Designing a minibinder against a Paenibacillus redoxin domain-containing protein

The target is a redoxin domain-containing protein from Paenibacillus.

Target sequence, possibly a single domain: MRSGMKAQAQWGILTAVLLLAGLCLYQQPVRLSGAEADYGPQVGLLAPEFSLAGQDQKTYNLEQYRGKPVIINFWASWCAPCKEEAPALAKLHDRYGSDVQILAVNLTLMDSPEKAQAFSTHYGFKFPVLLDTEGDASAAYRIQPIPSTFFVDKNGKVTGTVLGVLDEQGWEEQTRLLLSANQALQ

Starting binder: SPLDYNSPEYYTFFSLVFNLKRALRRGASPQEIIKLLPEVLIFMYLVDDNGDYFEEFKKMIFGDR

Computed backbone of the complex, before any changes:
């Protein structure tokens, strides 16, 4: 009990934070968010839309790729697992870039455009690299781990998600699943 | 390096700091900050034994990483 000088100070700080949070919540009405939505990062939903500047200074919207399957990869330049998979992702484009569109979304809110450019140059990315400077795309996709990858069919529907690293074989398998689902007649 | 960037704790921490930084970037109201900041502080109080999460927090918020 007497070794608790730090514990008493920590409890005081926690209590003060909770009291301040409570006072602010007292002044705010409870809001219900959540209309039912056909959009979300989950398999079976329409992939959340975005409008992002690319490193090439063009604006990229997911809607412009209707009619073609899309692979959306979220990454950061400081992310070691992102570095680990980057060669395989670059190689995937060389093999499948005519059949699928790869969009590499940098978490620019938690990174920098300069470091993202150095990364994409180093690994030879030849697909659009998009800068999520405000974090809106990352928030809409509920990015927790990076890298995270979303597989989107020609109708804009999420058909697969991978949280974490993909090696060359994993990229191949997921891309073939996407192409197979895209070829299925409905 | 003391932080495991693949751990569930790190993912939780990253998400909390991401939300706070996004709100700060947009010029968050005091009401938004009071919703977001305590979650980060409580996480660090409960999880951060040696200050590694606090150092990471500073780097993320002030743009060093």

All structures and binding outcomes here are computed predictions, and none has been checked by experiment.

Round 1 makes two substitutions in the binder's first helix, Phe14→Thr and Arg22→Lys, and predicted affinity is much lower. In the starting design, Phe14 lies against target Trp78, Leu107 and Met110, while Arg22 runs along target Leu109, Gly135 and Ala139 and forms a salt bridge with Asp136. The variant cannot be placed reliably, so its contacts are unknown. Since lysine keeps the charge, the missing aromatic ring is the likelier cause, though the two effects are not separated. The starting binder remains the working design.

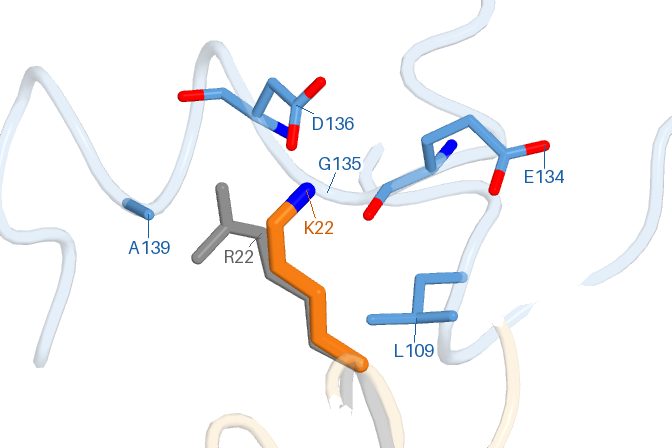
Arg22→Lys is overlaid on the earlier pose, with the old side chain gray, the new one orange, and target Leu109, Glu134, Gly135, Asp136 and Ala139 blue. Only one of the repeated predictions is pictured each time, with dashes for its possible hydrogen bonds; only those that persist from model to model count as bonds in the text.

Round 2 tries Phe18→Leu with Arg25→Tyr on the same helix, and the pair comes out behind in the prediction. Binder Phe18 covers a largely nonpolar patch made of target Leu109, Met110, Gly135, Ser138 and Ala139, and binder Arg25 also touches that leucine. A leucine at position 18 may cover too little of the patch, but there is no dependable model of the new complex to show it. Neither substitution is kept.

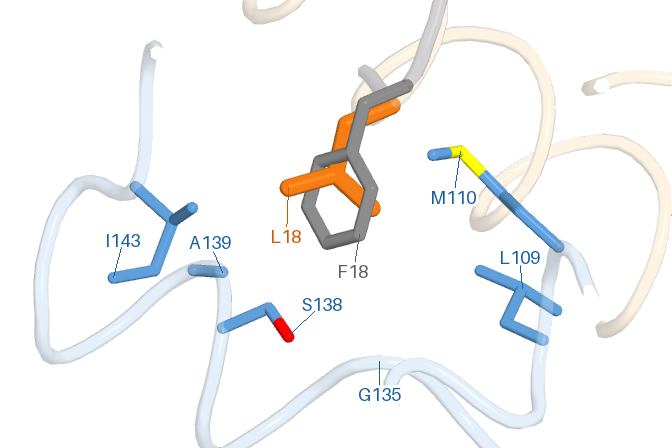
Phe18→Leu is shown with target Leu109, Met110, Gly135, Ser138 and Ala139.

Round 3 combines Ser15→Ala with Phe18→Met and is predicted to bind worse. Binder Ser15, in the first helix, only grazes target Gln144, so suspicion falls on the more extensively engaged Phe18. Methionine is hydrophobic, but its flexible chain may be a poor replacement for a rigid, flat ring. The variant's placement is uncertain, and it is set aside.

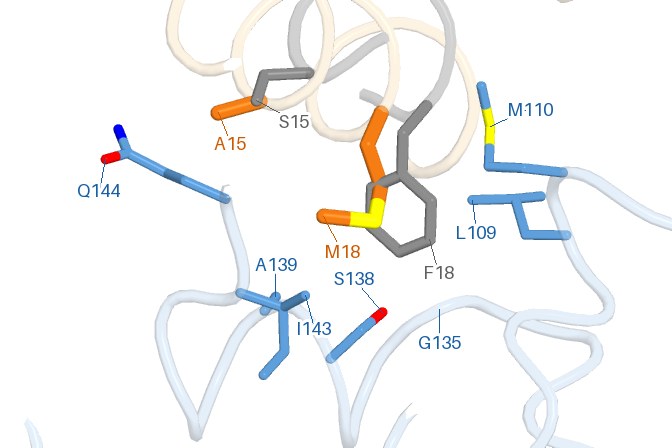
Phe18→Met and Ser15→Ala appear with target residues including Leu109, Met110, Ala139 and Gln144.

In round 4, Phe18→Arg and Arg65→Lys are predicted to impair binding. Arg65, at the binder's C-terminus, makes only marginal contact with target Asp111, and lysine preserves its charge. Arginine at position 18 would bring a charge onto the patch around target Leu109 and Met110, where shedding water is probably costly. This remains an inference, as no trustworthy pose emerges, and the working design is unchanged.

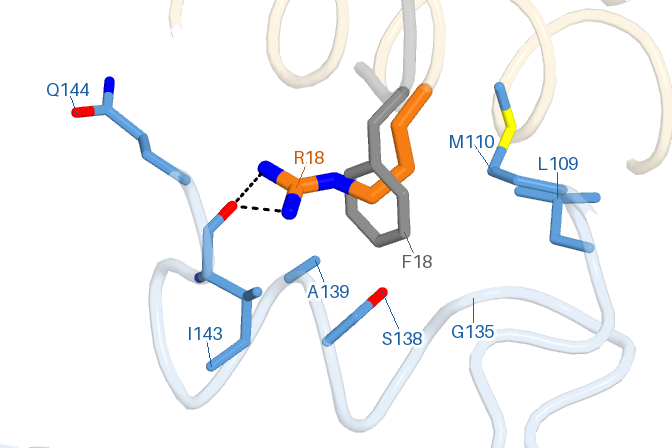
Phe18→Arg is drawn beside target Leu109, Met110, Gly135, Ser138 and Ala139.

Round 5 introduces Met60→Leu and Arg65→His, and the modelled interaction gets stronger. Met60, in the binder's third helix, touches target Met110, and leucine keeps that contact while also reaching target Trp78. Where Arg65 only brushed the target, His65 rests against Trp78 and uses its backbone to hydrogen-bond to target Lys115. Fuller packing around the broad tryptophan ring plausibly explains the gain, although neither substitution can be credited alone. Both enter the working design.

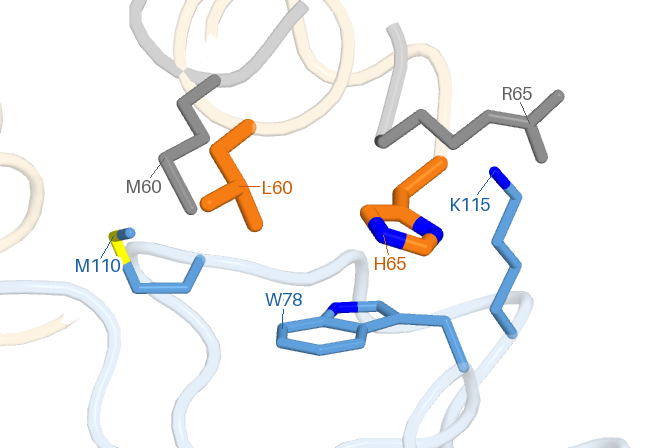
Met60→Leu and Arg65→His are shown with target Trp78, Met110 and Lys115.

Round 6 tests Leu60→Tyr alone, and predicted affinity is lower. Tyrosine still meets target Met110 but loses Trp78. Elsewhere, binder Lys21 loses its contact with target Met110, while binder Asn6 and Tyr10 pick up target Pro81 and Trp78, respectively. The larger ring with its polar tip seems to fit this site less well than leucine, and the new contacts apparently do not compensate. Leu60 stays.

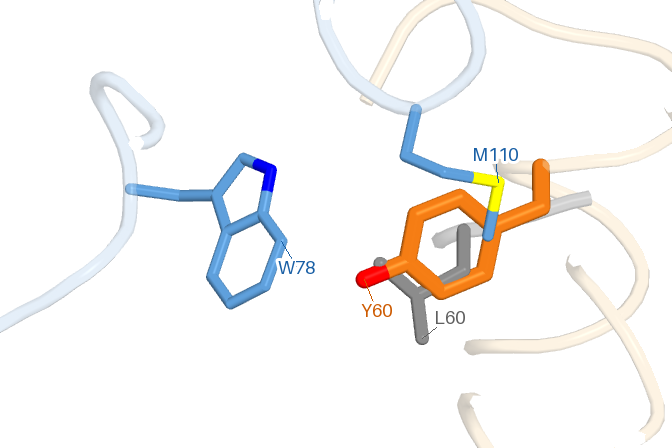
Leu60→Tyr is drawn with target Trp78 and Met110.

Round 7 makes Tyr5→Gln in the binder's N-terminal loop, and the variant is predicted to bind better. Tyrosine spreads over target Trp78, Cys79, Ala80 and Pro81. Glutamine keeps the Pro81 contact and hydrogen-bonds to the backbone of Ala80, and neighboring binder Asn6 now touches Pro81 too. A well-placed amide appears to be worth more on this stretch of the target than broad aromatic coverage. Gln5 is carried forward.

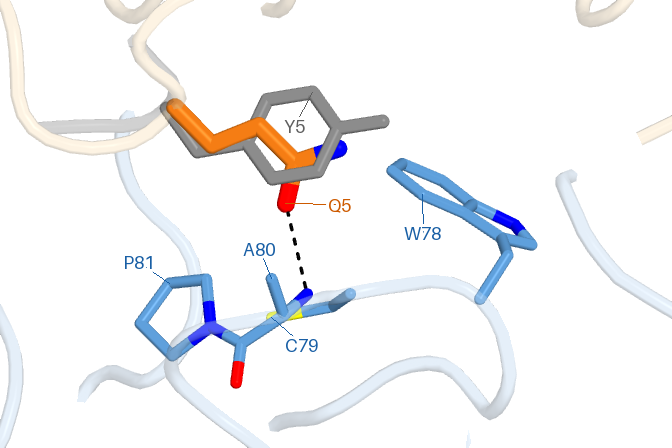
Tyr5→Gln appears alongside target Trp78, Cys79, Ala80 and Pro81.

Round 8 pairs Glu56→Leu with Leu60→Ala in the third helix and comes out far behind in the prediction. Binder Glu56 only skims target Trp78, and its replacement finds no lasting partner. Ala60 loses Trp78 and scarcely reaches target Met110. The binder also shifts, separating its Gln5 from target Pro81, its Phe14 from target Ile146 and its His65 from target Trp78. Leucine's bulk at position 60 may therefore help seat the whole binder. Both substitutions are dropped.

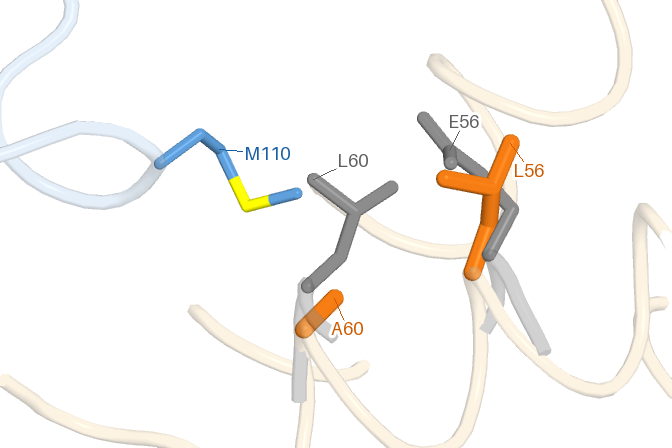
Leu60→Ala and Glu56→Leu are shown with target Met110, with the old binder superimposed on the new pose.

With Gln5→Asn and Phe18→Thr in round 9, the modelled interaction gets much weaker. No reliable pose is available, so only the old contacts offer clues. Asparagine is one carbon shorter than glutamine and may fall short of the backbone of target Ala80, while small, polar threonine could cover little of the patch around target Leu109 and Met110. Either could contribute, and neither is retained.

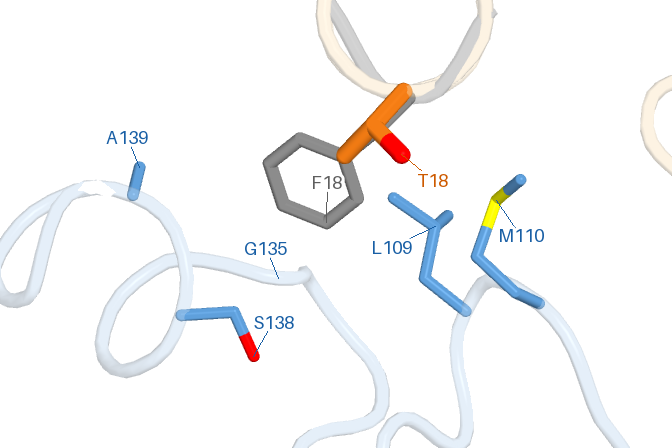
Phe18→Thr is overlaid on the earlier pose beside target Leu109, Met110, Gly135, Ser138 and Ala139.

Round 10 makes Val17→Met and Leu60→Val, and the result is predicted to bind far worse. Val17, in the binder's first helix, lies at the edge of target Met110, where a longer side chain might cause crowding. Valine at position 60 may be too short to span target Trp78 and Met110 as leucine does. The new complex is too uncertain to distinguish these explanations, and the working design stands.

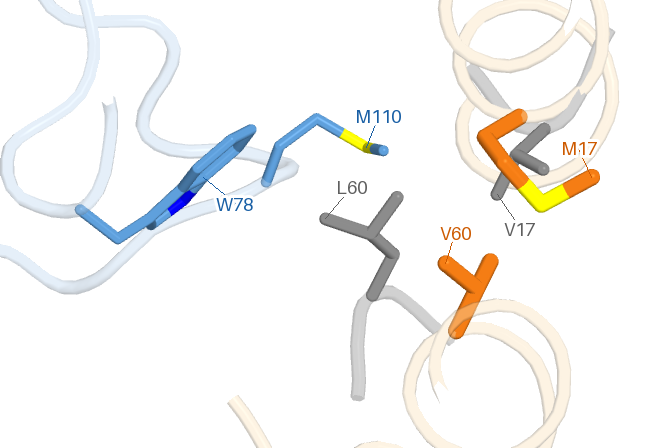
Leu60→Val and Val17→Met are placed on the earlier pose with target Trp78 and Met110.

In round 11, Phe14→Val and Arg25→Leu give much lower predicted affinity. In the working design, Phe14 contacts target Trp78, Leu107, Met110 and Ile146, of which valine retains only Trp78. Binder Arg25 touches target Leu109 and forms a salt bridge with Glu134, whereas leucine merely rests against that glutamate. Binder Gln5 gains a hydrogen bond to the backbone of target Trp78, and binder Tyr10 gains packing on the same residue, but the lost hydrophobic coverage and charge pairing probably outweigh these. The pair is discarded.

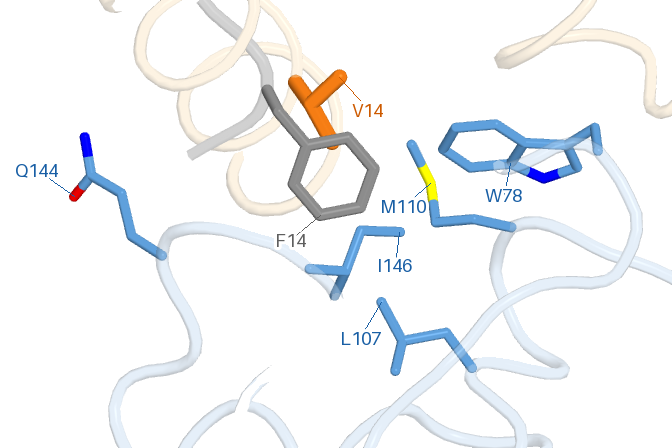
Phe14→Val is shown among target Trp78, Leu107, Met110, Gln144 and Ile146.

Round 12 brings Arg25→Trp and His65→Ile, which together are predicted to impair binding. The new tryptophan lies across target Leu109, Thr133 and Glu134 but cannot form arginine's salt bridge. Isoleucine gives up histidine's contacts with target Trp78 and Lys115. Binder Asp64 now pairs with that lysine and binder Gln5 touches target Trp78, yet these additions seem insufficient to offset the losses. Arg25 and His65 remain.

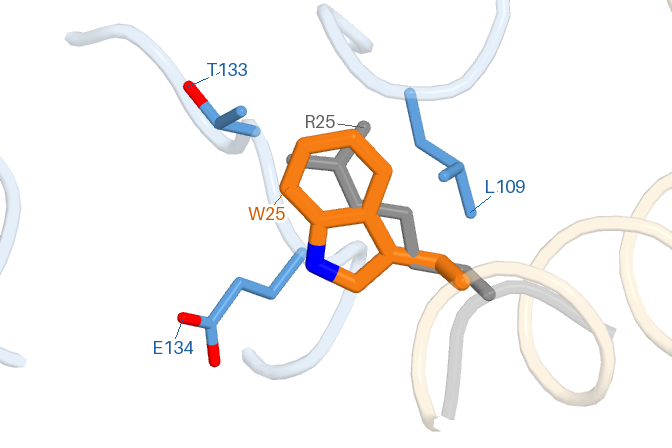
Arg25→Trp is drawn with target Leu109, Thr133 and Glu134.

Round 13 tests Arg22→Met by itself, and the modelled interaction becomes far weaker. Methionine preserves the packing against target Leu109, Gly135 and Ala139. It loses arginine's salt bridge to target Asp136 and hydrogen bond to the Gly135 backbone, and the binder moves on the target. This suggests that the polar end of the side chain helps fix the binder's position. The substitution is rejected.

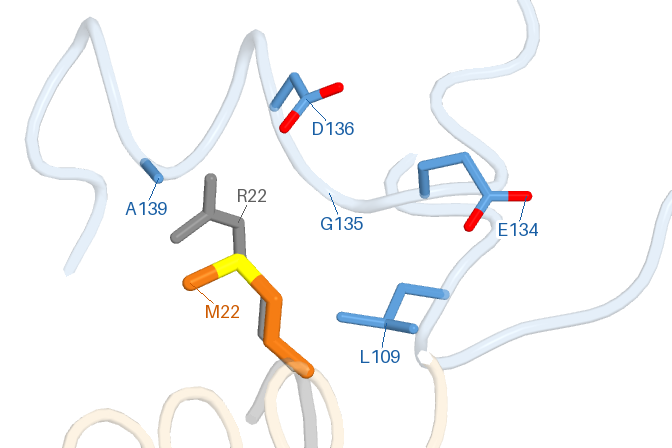
Arg22→Met appears with target Leu109, Glu134, Gly135, Asp136 and Ala139.

Round 14 tests Arg22→Tyr, and predicted affinity is about the same. The ring lies along target Leu109, Glu134, Gly135, Asp136 and Ala139, and a hydrogen bond to Asp136 replaces the salt bridge. Taken with the methionine result, this suggests that a positive charge is dispensable if the side chain packs well and still offers the aspartate a polar partner. With no clear gain, the working design keeps Arg22.

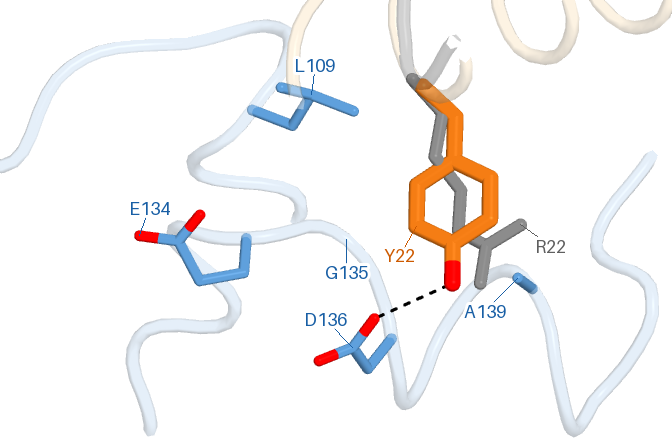
Arg22→Tyr is shown near target Leu109, Glu134, Gly135, Asp136 and Ala139, with the old binder overlaid on the new pose.

Round 15 combines Asn6→Ser with Tyr11→His and comes out ahead in the prediction. In the binder's N-terminal loop, serine makes less contact with target Pro81 than asparagine does. In the first helix, histidine sits against target Pro145 just as tyrosine does. Binder Gln5 gains contact with target Trp78, perhaps because a smaller neighbor lets the loop settle, but the contacts do not clearly explain the improvement. Both substitutions join the working design.

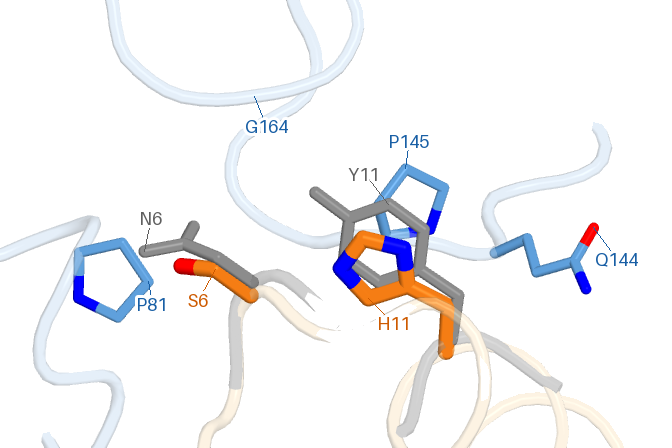
Tyr11→His and Asn6→Ser are drawn with target Pro81, Gln144, Pro145 and Gly164.

Round 16 makes Ser15→Gly and Leu16→Lys in the first helix, leaving the modelled interaction essentially unchanged. Binder Ser15 by now rests against target Gln144, and glycine gives up most of that contact. Neither leucine nor lysine at position 16 engages the target consistently. These side chains appear to contribute little, and the substitutions are not adopted.

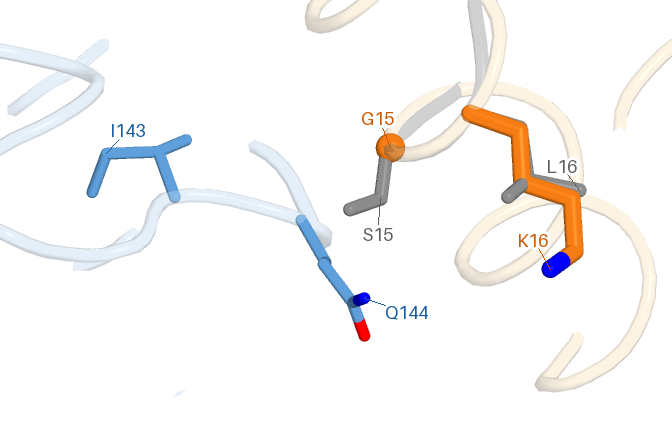
Ser15→Gly and Leu16→Lys appear with target Ile143 and Gln144, with the old binder superimposed on the new pose.

The best design overall is the one from round 15, carrying Tyr5→Gln, Asn6→Ser, Tyr11→His, Met60→Leu and Arg65→His. It is predicted to bind far better than the starting binder, and its interface is modelled with confidence.

Final binder: SPLDQSSPEYHTFFSLVFNLKRALRRGASPQEIIKLLPEVLIFMYLVDDNGDYFEEFKKLIFGDH

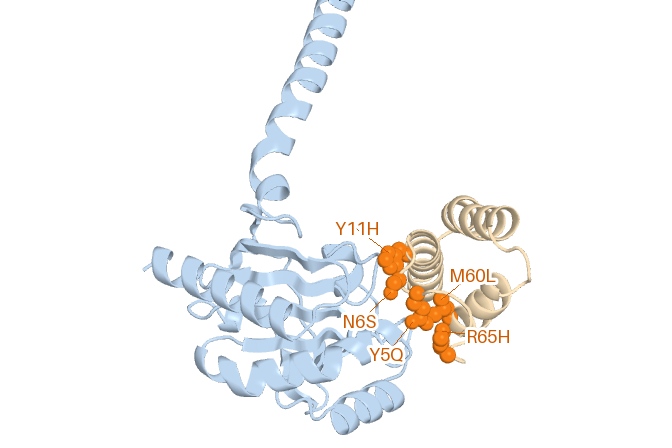
The final complex shows the target in pale blue and the binder in pale orange, with orange spheres marking side chains that differ from the start.

The predictions favor an aromatic center on the binder's first helix, with Phe14 against target Trp78, Leu107 and Met110, and Phe18 over target Leu109, Met110, Gly135, Ser138 and Ala139. Every replacement of either ring falls behind, although each comes with a second substitution. Beside this center, the target's acidic residues appear to want polar partners. Arginine or tyrosine at binder position 22 serves target Asp136, which also pairs with binder Arg26 in the final model, and binder Arg25 pairs with target Glu134.

Around target Trp78, the predictions favor leucine at binder position 60 together with histidine at 65, and glutamine at 5 to reach the backbone of target Ala80. Binder Ser6 and His11 are favored as a pair, for reasons that remain unclear. The changes to avoid, on this computed evidence, are nonaromatic side chains at binder positions 14 and 18, a purely nonpolar one at 22, and tyrosine at 60. Paired substitutions also caution against shrinking Leu60 or removing the charge of Arg25.